Client: The target is the adenylyltransferase and sulfurtransferase from a Chloroflexota bacterium.

Target sequence: MDVNVYIPTPFIKFTNGHSNVIVNEKNIQDALEFLINRHKQLKELIFDIDGQIPHHINIYLNNTEISSLNGTKTLLNDGDQIAIIPALIGG

Starting minibinder: SLSPEEIKERIEIFKYNMKDLLKILDNSKEEEDKEDALLLMRLMMPFGVSLLKRVSDDEGLVEKFEKSLEEENPAIIKKMVEVLEKQ

Predicted complex (target, then binder):
Amino acid sequence: MDVNVYIPTPFIKFTNGHSNVIVNEKNIQDALEFLINRHKQLKELIFDIDGQIPHHINIYLNNTEISSLNGTKTLLNDGDQIAIIPALIGG
Amino acid sequence: SLSPEEIKERIEIFKYNMKDLLKILDNSKEEEDKEDALLLMRLMMPFGVSLLKRVSDDEGLVEKFEKSLEEENPAIIKKMVEVLEKQ
């Protein structure tokens, strides 16, 4: 099961310049954990110190924000697309 | 909750990442690279404040960094790295 994670341009400094990373995990949480284990510099951007996704990071599954689904427990299927999108801070 | 060892590891990674981004900000000739580095450092600053809360007993210092999170000032970022190096 291959799932693609889209990395926004500012973050690709931490993925060796790759804007897409393939993961093979069953849900959003596991996919993001796999991503940060491979690219450890992303950990501080994607997870807060308590292990939660910070409010200034939006996660989409196939163009739907995961808060509209089952959050990080949302299940993944082969060919799914995850996007990590930072929101503007402070306006 | 994070163990003391996990907090120490997170501090070292944070310091490394911020120092790398600060080098880009200070040394790159490409304005886009500097802008990207500054944005990344801004996005990482709330994590830095969380680390300070775990290791610093100076609540006034932590509060000053919390209030500065909305500022786009590289000097604040450099100061936080310096404080974390002393921990």

Consultant: Every structure and binding effect here is predicted; none is measured.

Client: Does the S50V change make this a weaker binder?

Consultant: Yes, it is predicted to be weaker. Binder S50, on helix 2, rests against target I49. Valine replaces its small polar side chain with a branched, greasy one, but the variant has no reliable bound arrangement to reveal why that hurts.

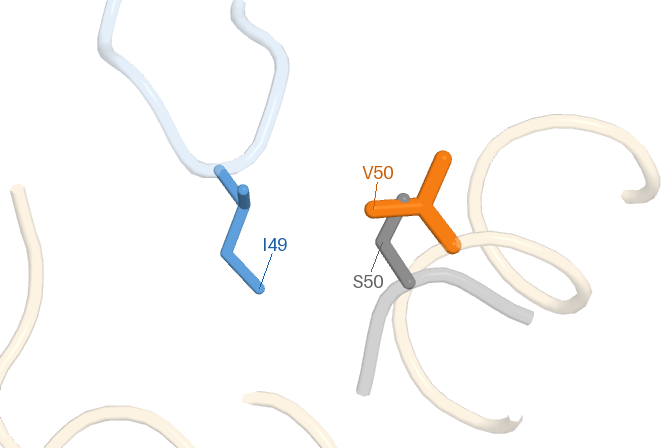
S50V beside target I49, with the old side chain gray, the new one orange and target residues blue. Here and below, any dashes link polar atoms that lie close in one sampled model; only those that persist from model to model count as bonds in the text.

Client: Does F47R give the target a stronger partner than the parent sequence?

Consultant: No, a weaker one in the predictions. Binder F47, on helix 2, lies against target E44, D48 and I49. With arginine, the binder's placement becomes uncertain. Nearby acids apparently cannot compensate for lost hydrophobic packing.

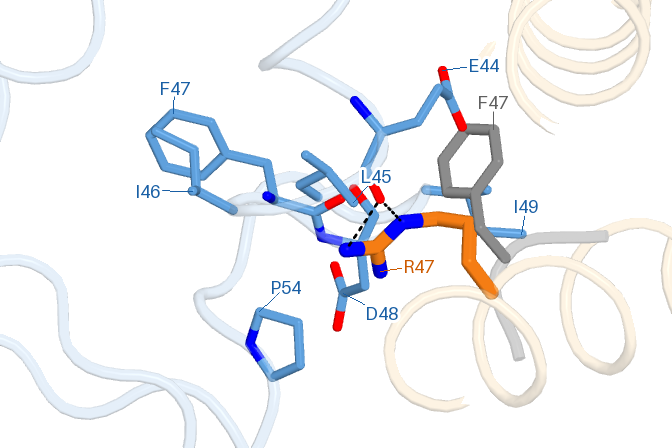
F47R with target residues including E44, D48 and I49.

Client: Is the N17Y/M44Q variant worse at binding?

Consultant: Yes, it is modelled as worse. Binder N17, on helix 1, hydrogen-bonds to target Q41 and E44, while binder M44, on helix 2, touches target L45. No dependable complex emerges, and either added bulk at 17 or polarity at 44 could be responsible.

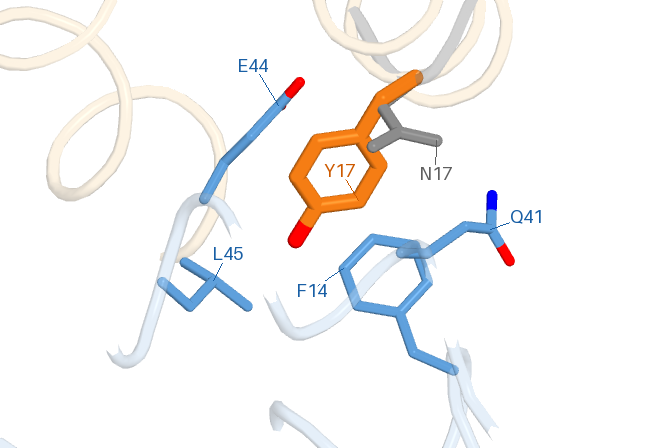
N17Y laid onto the parent sequence's pose, with target F14, Q41, E44 and L45.

Client: Might L40F weaken the binder?

Consultant: Yes, weaker binding is expected. Binder L40, on helix 2, nestles among target P10, F11, F14 and L45. The variant cannot be placed with confidence; perhaps the ring is too large for this hydrophobic pocket.

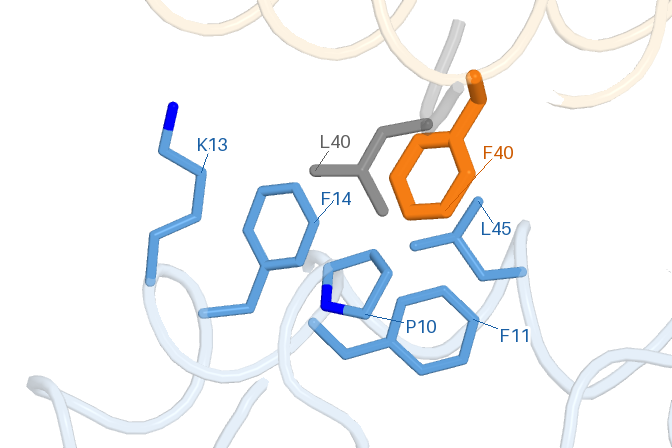
L40F among target P10, F11, K13, F14 and L45.

Client: Could you tell me whether F14L makes a stronger partner?

Consultant: No, a roughly equivalent one by prediction. Binder F14, on helix 1, meets target E44 through packing and a backbone hydrogen bond. Leucine only grazes that residue, suggesting the ring contributes little. The parent sequence stays.

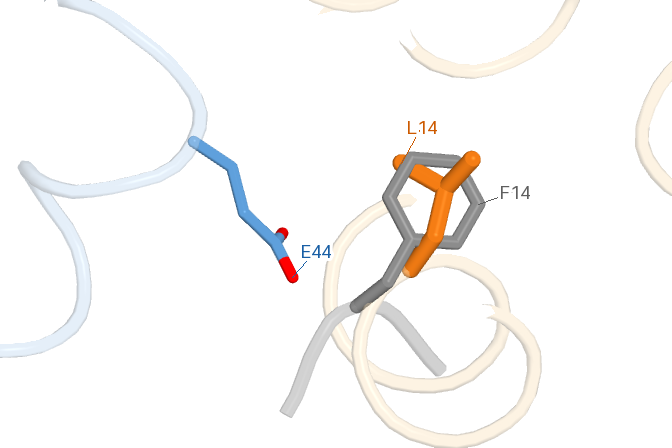
F14L beside target E44.

Client: Is L43I/F47Y worse than the parent sequence?

Consultant: No, it is computed to be about equivalent, and is not kept. On helix 2, binder L43 touches target F11, H56 and P86; isoleucine touches F11, L45 and P86, with a backbone hydrogen bond to H56. Tyrosine retains the contacts of binder F47, so the pair seems largely conservative.

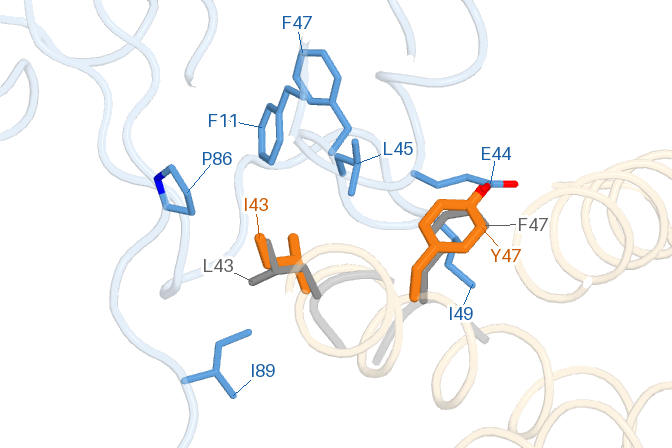
L43I/F47Y with target residues including F11, E44, L45, I49 and P86.

Client: I wonder whether M44L makes the binder weaker.

Consultant: Not weaker; predicted to be far stronger, in fact. Binder M44 touches target L45, whereas leucine reaches both E44 and L45. Binder I13 also gains contact with target E44 as binder F14 loses its packing there, and binder D20 hydrogen-bonds to target Q41. The less flexible leucine may seat both helices better. This becomes the parent sequence.

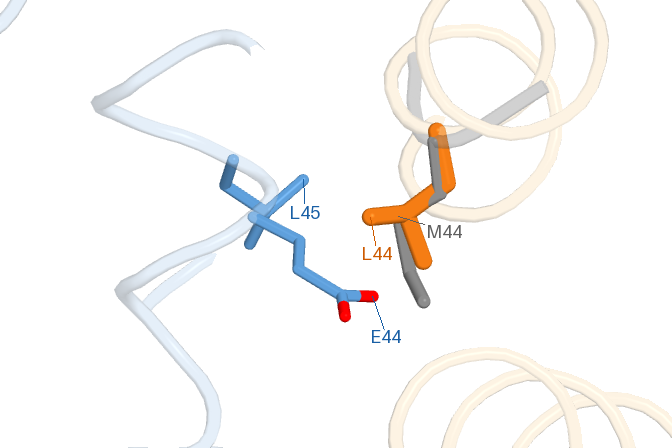
M44L beside target E44 and L45.

Client: Does D20K/F47M give the target a stronger partner?

Consultant: No, a weaker one, as modelled. Binder position 20, on helix 1, trades its hydrogen bond to target Q41 for one to the backbone of target K13. Methionine keeps the neighbors of binder F47, while binder D36 loses packing against target K13. This variant alone cannot separate the two changes.

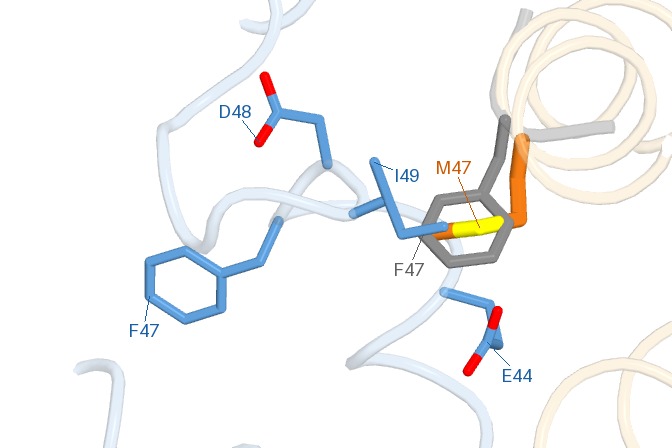
F47M, from D20K/F47M, with target E44, F47, D48 and I49.

Client: Is F47M alone worse at binding?

Consultant: Yes, the prediction is worse. Methionine still meets target E44, D48 and I49, but despite some gains elsewhere, binder D20, L21 and D36 lose contacts with target Q41, F14 and K13, respectively. Removing the ring may shift how the binder sits.

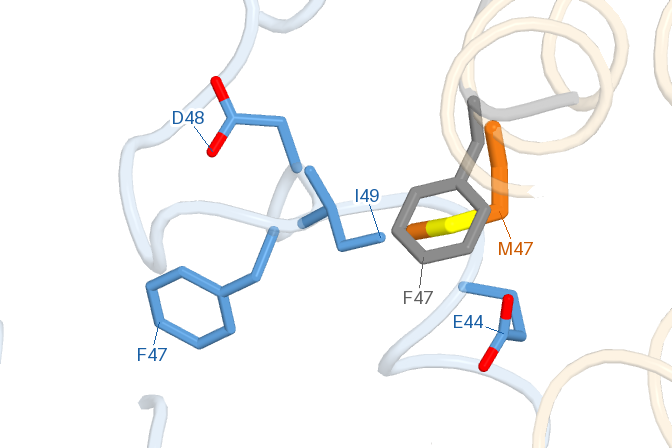
F47M with target E44, F47, D48 and I49.

Client: Does I13L/F47M make a weaker binder?

Consultant: No, a stronger one is predicted, and both changes enter the parent sequence. On helix 1, binder I13 touches target E44, while leucine spans K43 and E44, plausibly along their carbon stems. Methionine preserves the contacts at binder position 47, and binder Y16 and N17 gain packing against target Q41 and F14. Since F47M alone does worse, I13L appears to supply the benefit.

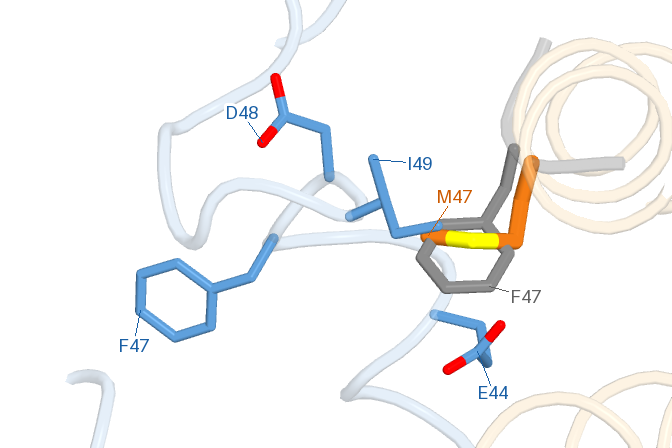
F47M, from I13L/F47M, with target E44, F47, D48 and I49.

Client: Would L43Y/S50V be a stronger partner?

Consultant: No, its computed binding is about the same, so it is set aside. Tyrosine keeps leucine's packing against target F11, H56 and P86, adds I89, and hydrogen-bonds to the A87 backbone while the bond to H56 disappears. Valine touches target I49 as serine does, though binder L51 loses that contact. Valine at 50 is thus tolerated in this setting.

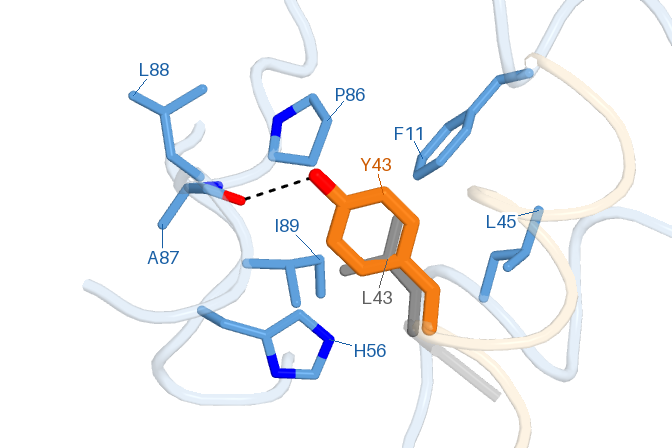
L43Y with target residues including F11, H56, P86, A87 and I89.

Client: Is the D36S/L43I variant worse?

Consultant: Yes, far worse in the predictions. Binder D36, on helix 2, touches target P10 and forms a salt bridge with target K13; serine loses the bridge and scarcely reaches P10. Isoleucine at 43 meets target F11 and L45 but gives up H56 and P86. The earlier tolerance of L43I casts suspicion on the lost charge, but neither change is isolated.

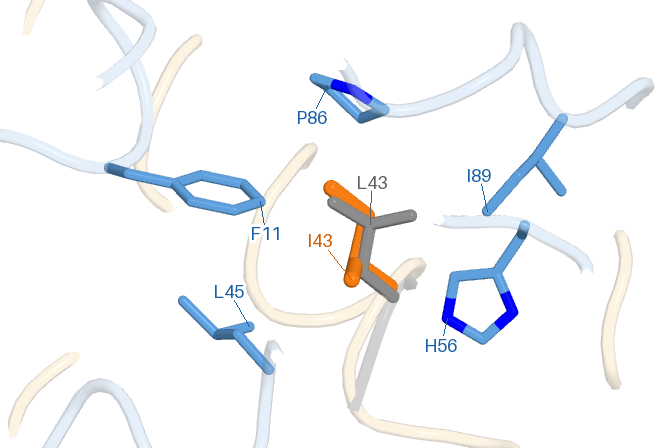
L43I with target F11, L45, H56, P86 and I89.

Client: Might M45K/S50A weaken binding?

Consultant: Not weaker, just about equivalent as modelled, and neither change is kept. Binder position 45, on helix 2, has no consistent target contact as methionine or lysine. Alanine at 50 still touches target I49, suggesting the serine hydroxyl is dispensable.

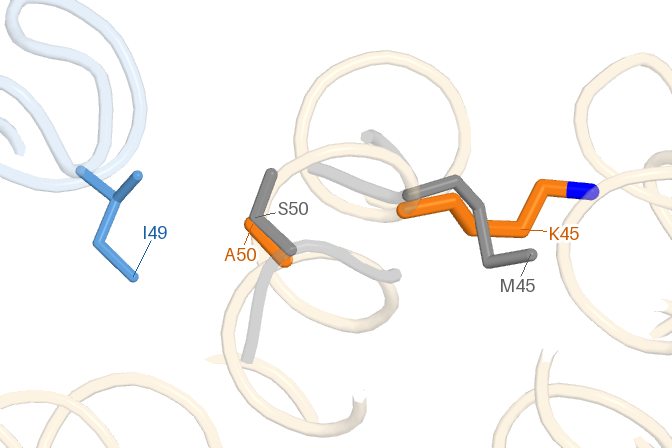
M45K/S50A with target I49.

Client: Does L39M/L44K offer the target a stronger partner?

Consultant: No, a far weaker one is expected. Binder L39, on helix 2, leans on target P10, and binder L44 on target E44 and L45. The variant yields no trustworthy bound structure. Burying lysine's charge against target L45 is a plausible cause, though L39M may contribute.

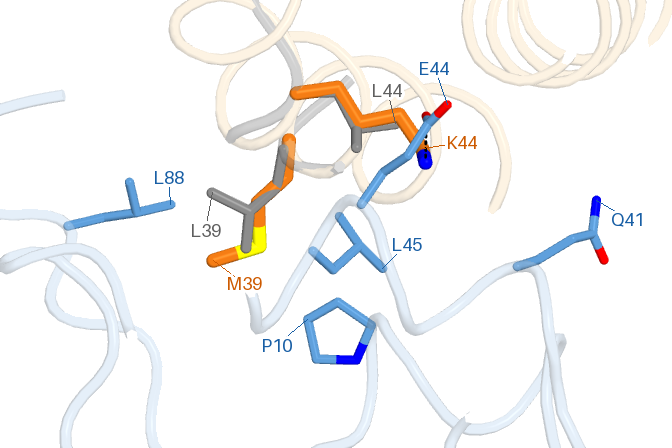
L39M/L44K with target P10, Q41, E44, L45 and L88.

Client: Is R54F worse than the parent sequence?

Consultant: No, it is predicted to be about equivalent, and arginine stays. Binder R54, on helix 2, touches target I49 and forms a salt bridge with target D50. Phenylalanine keeps only the packing, so that bridge seems to add little.

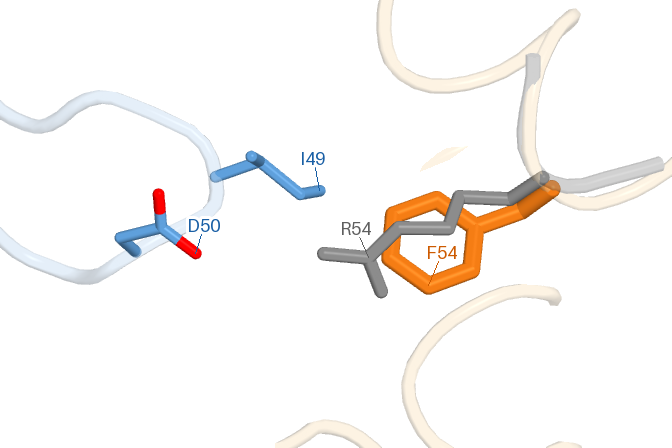
R54F beside target I49 and D50.

Client: Can you tell me whether R10D makes the binder weaker?

Consultant: Not weaker; far stronger by prediction, and it is kept. Binder R10, on helix 1, pairs with target E44 and hydrogen-bonds to the backbone of target F47, but presses against the positive target K43. Aspartate forms a salt bridge with K43, which apparently outweighs those lost bonds and its own closeness to the negative E44. Binder F14 also gains a backbone hydrogen bond to target E44, and binder L43 reaches target L88.

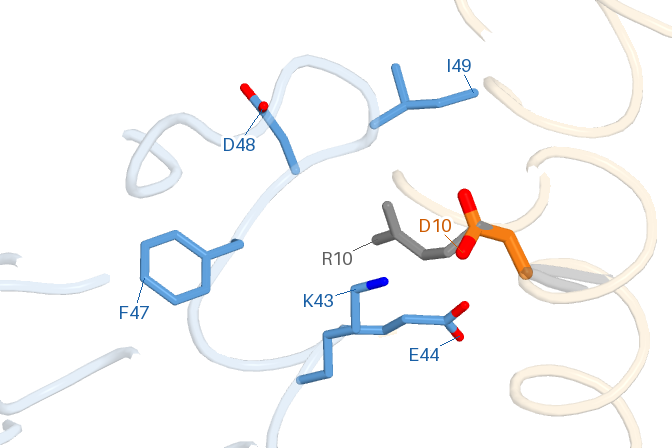
R10D with target K43, E44, F47, D48 and I49.

Client: Which design is best overall?

Consultant: The one carrying R10D/I13L/M44L/F47M, predicted to bind far better than the start, with a confidently modelled interface.

Final sequence: SLSPEEIKEDIELFKYNMKDLLKILDNSKEEEDKEDALLLMRLLMPMGVSLLKRVSDDEGLVEKFEKSLEEENPAIIKKMVEVLEKQ

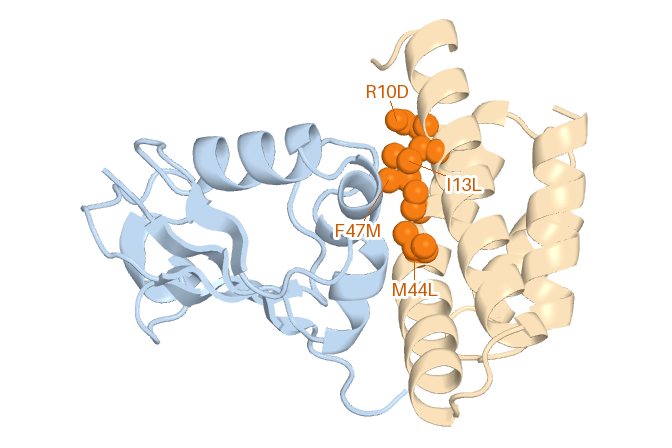
The final complex, target pale blue and binder pale orange, with side chains that differ from the start as orange spheres.

Client: What does this target want from a binder?

Consultant: The predictions favor a hydrophobic face on binder helix 2: leucine at 40 against target P10, F11 and L45, leucine at 44 against target E44 and L45, and sizeable, uncharged side chains at 43, beside target F11 and P86, and at 47, beside target I49. Methionine at 47 fares well only alongside leucine at 13, which lies across target K43 and E44.

Around that face, they favor aspartate at binder position 10 opposite target K43, and probably at 36 opposite target K13, with binder N17 and D20 hydrogen-bonding to target Q41. Binder positions 45 and 54 look more forgiving, while 50 depends on context. The predictions argue against phenylalanine at 40, arginine at 10 or 47 and, less certainly because those changes come paired with others, polar or charged side chains at 44.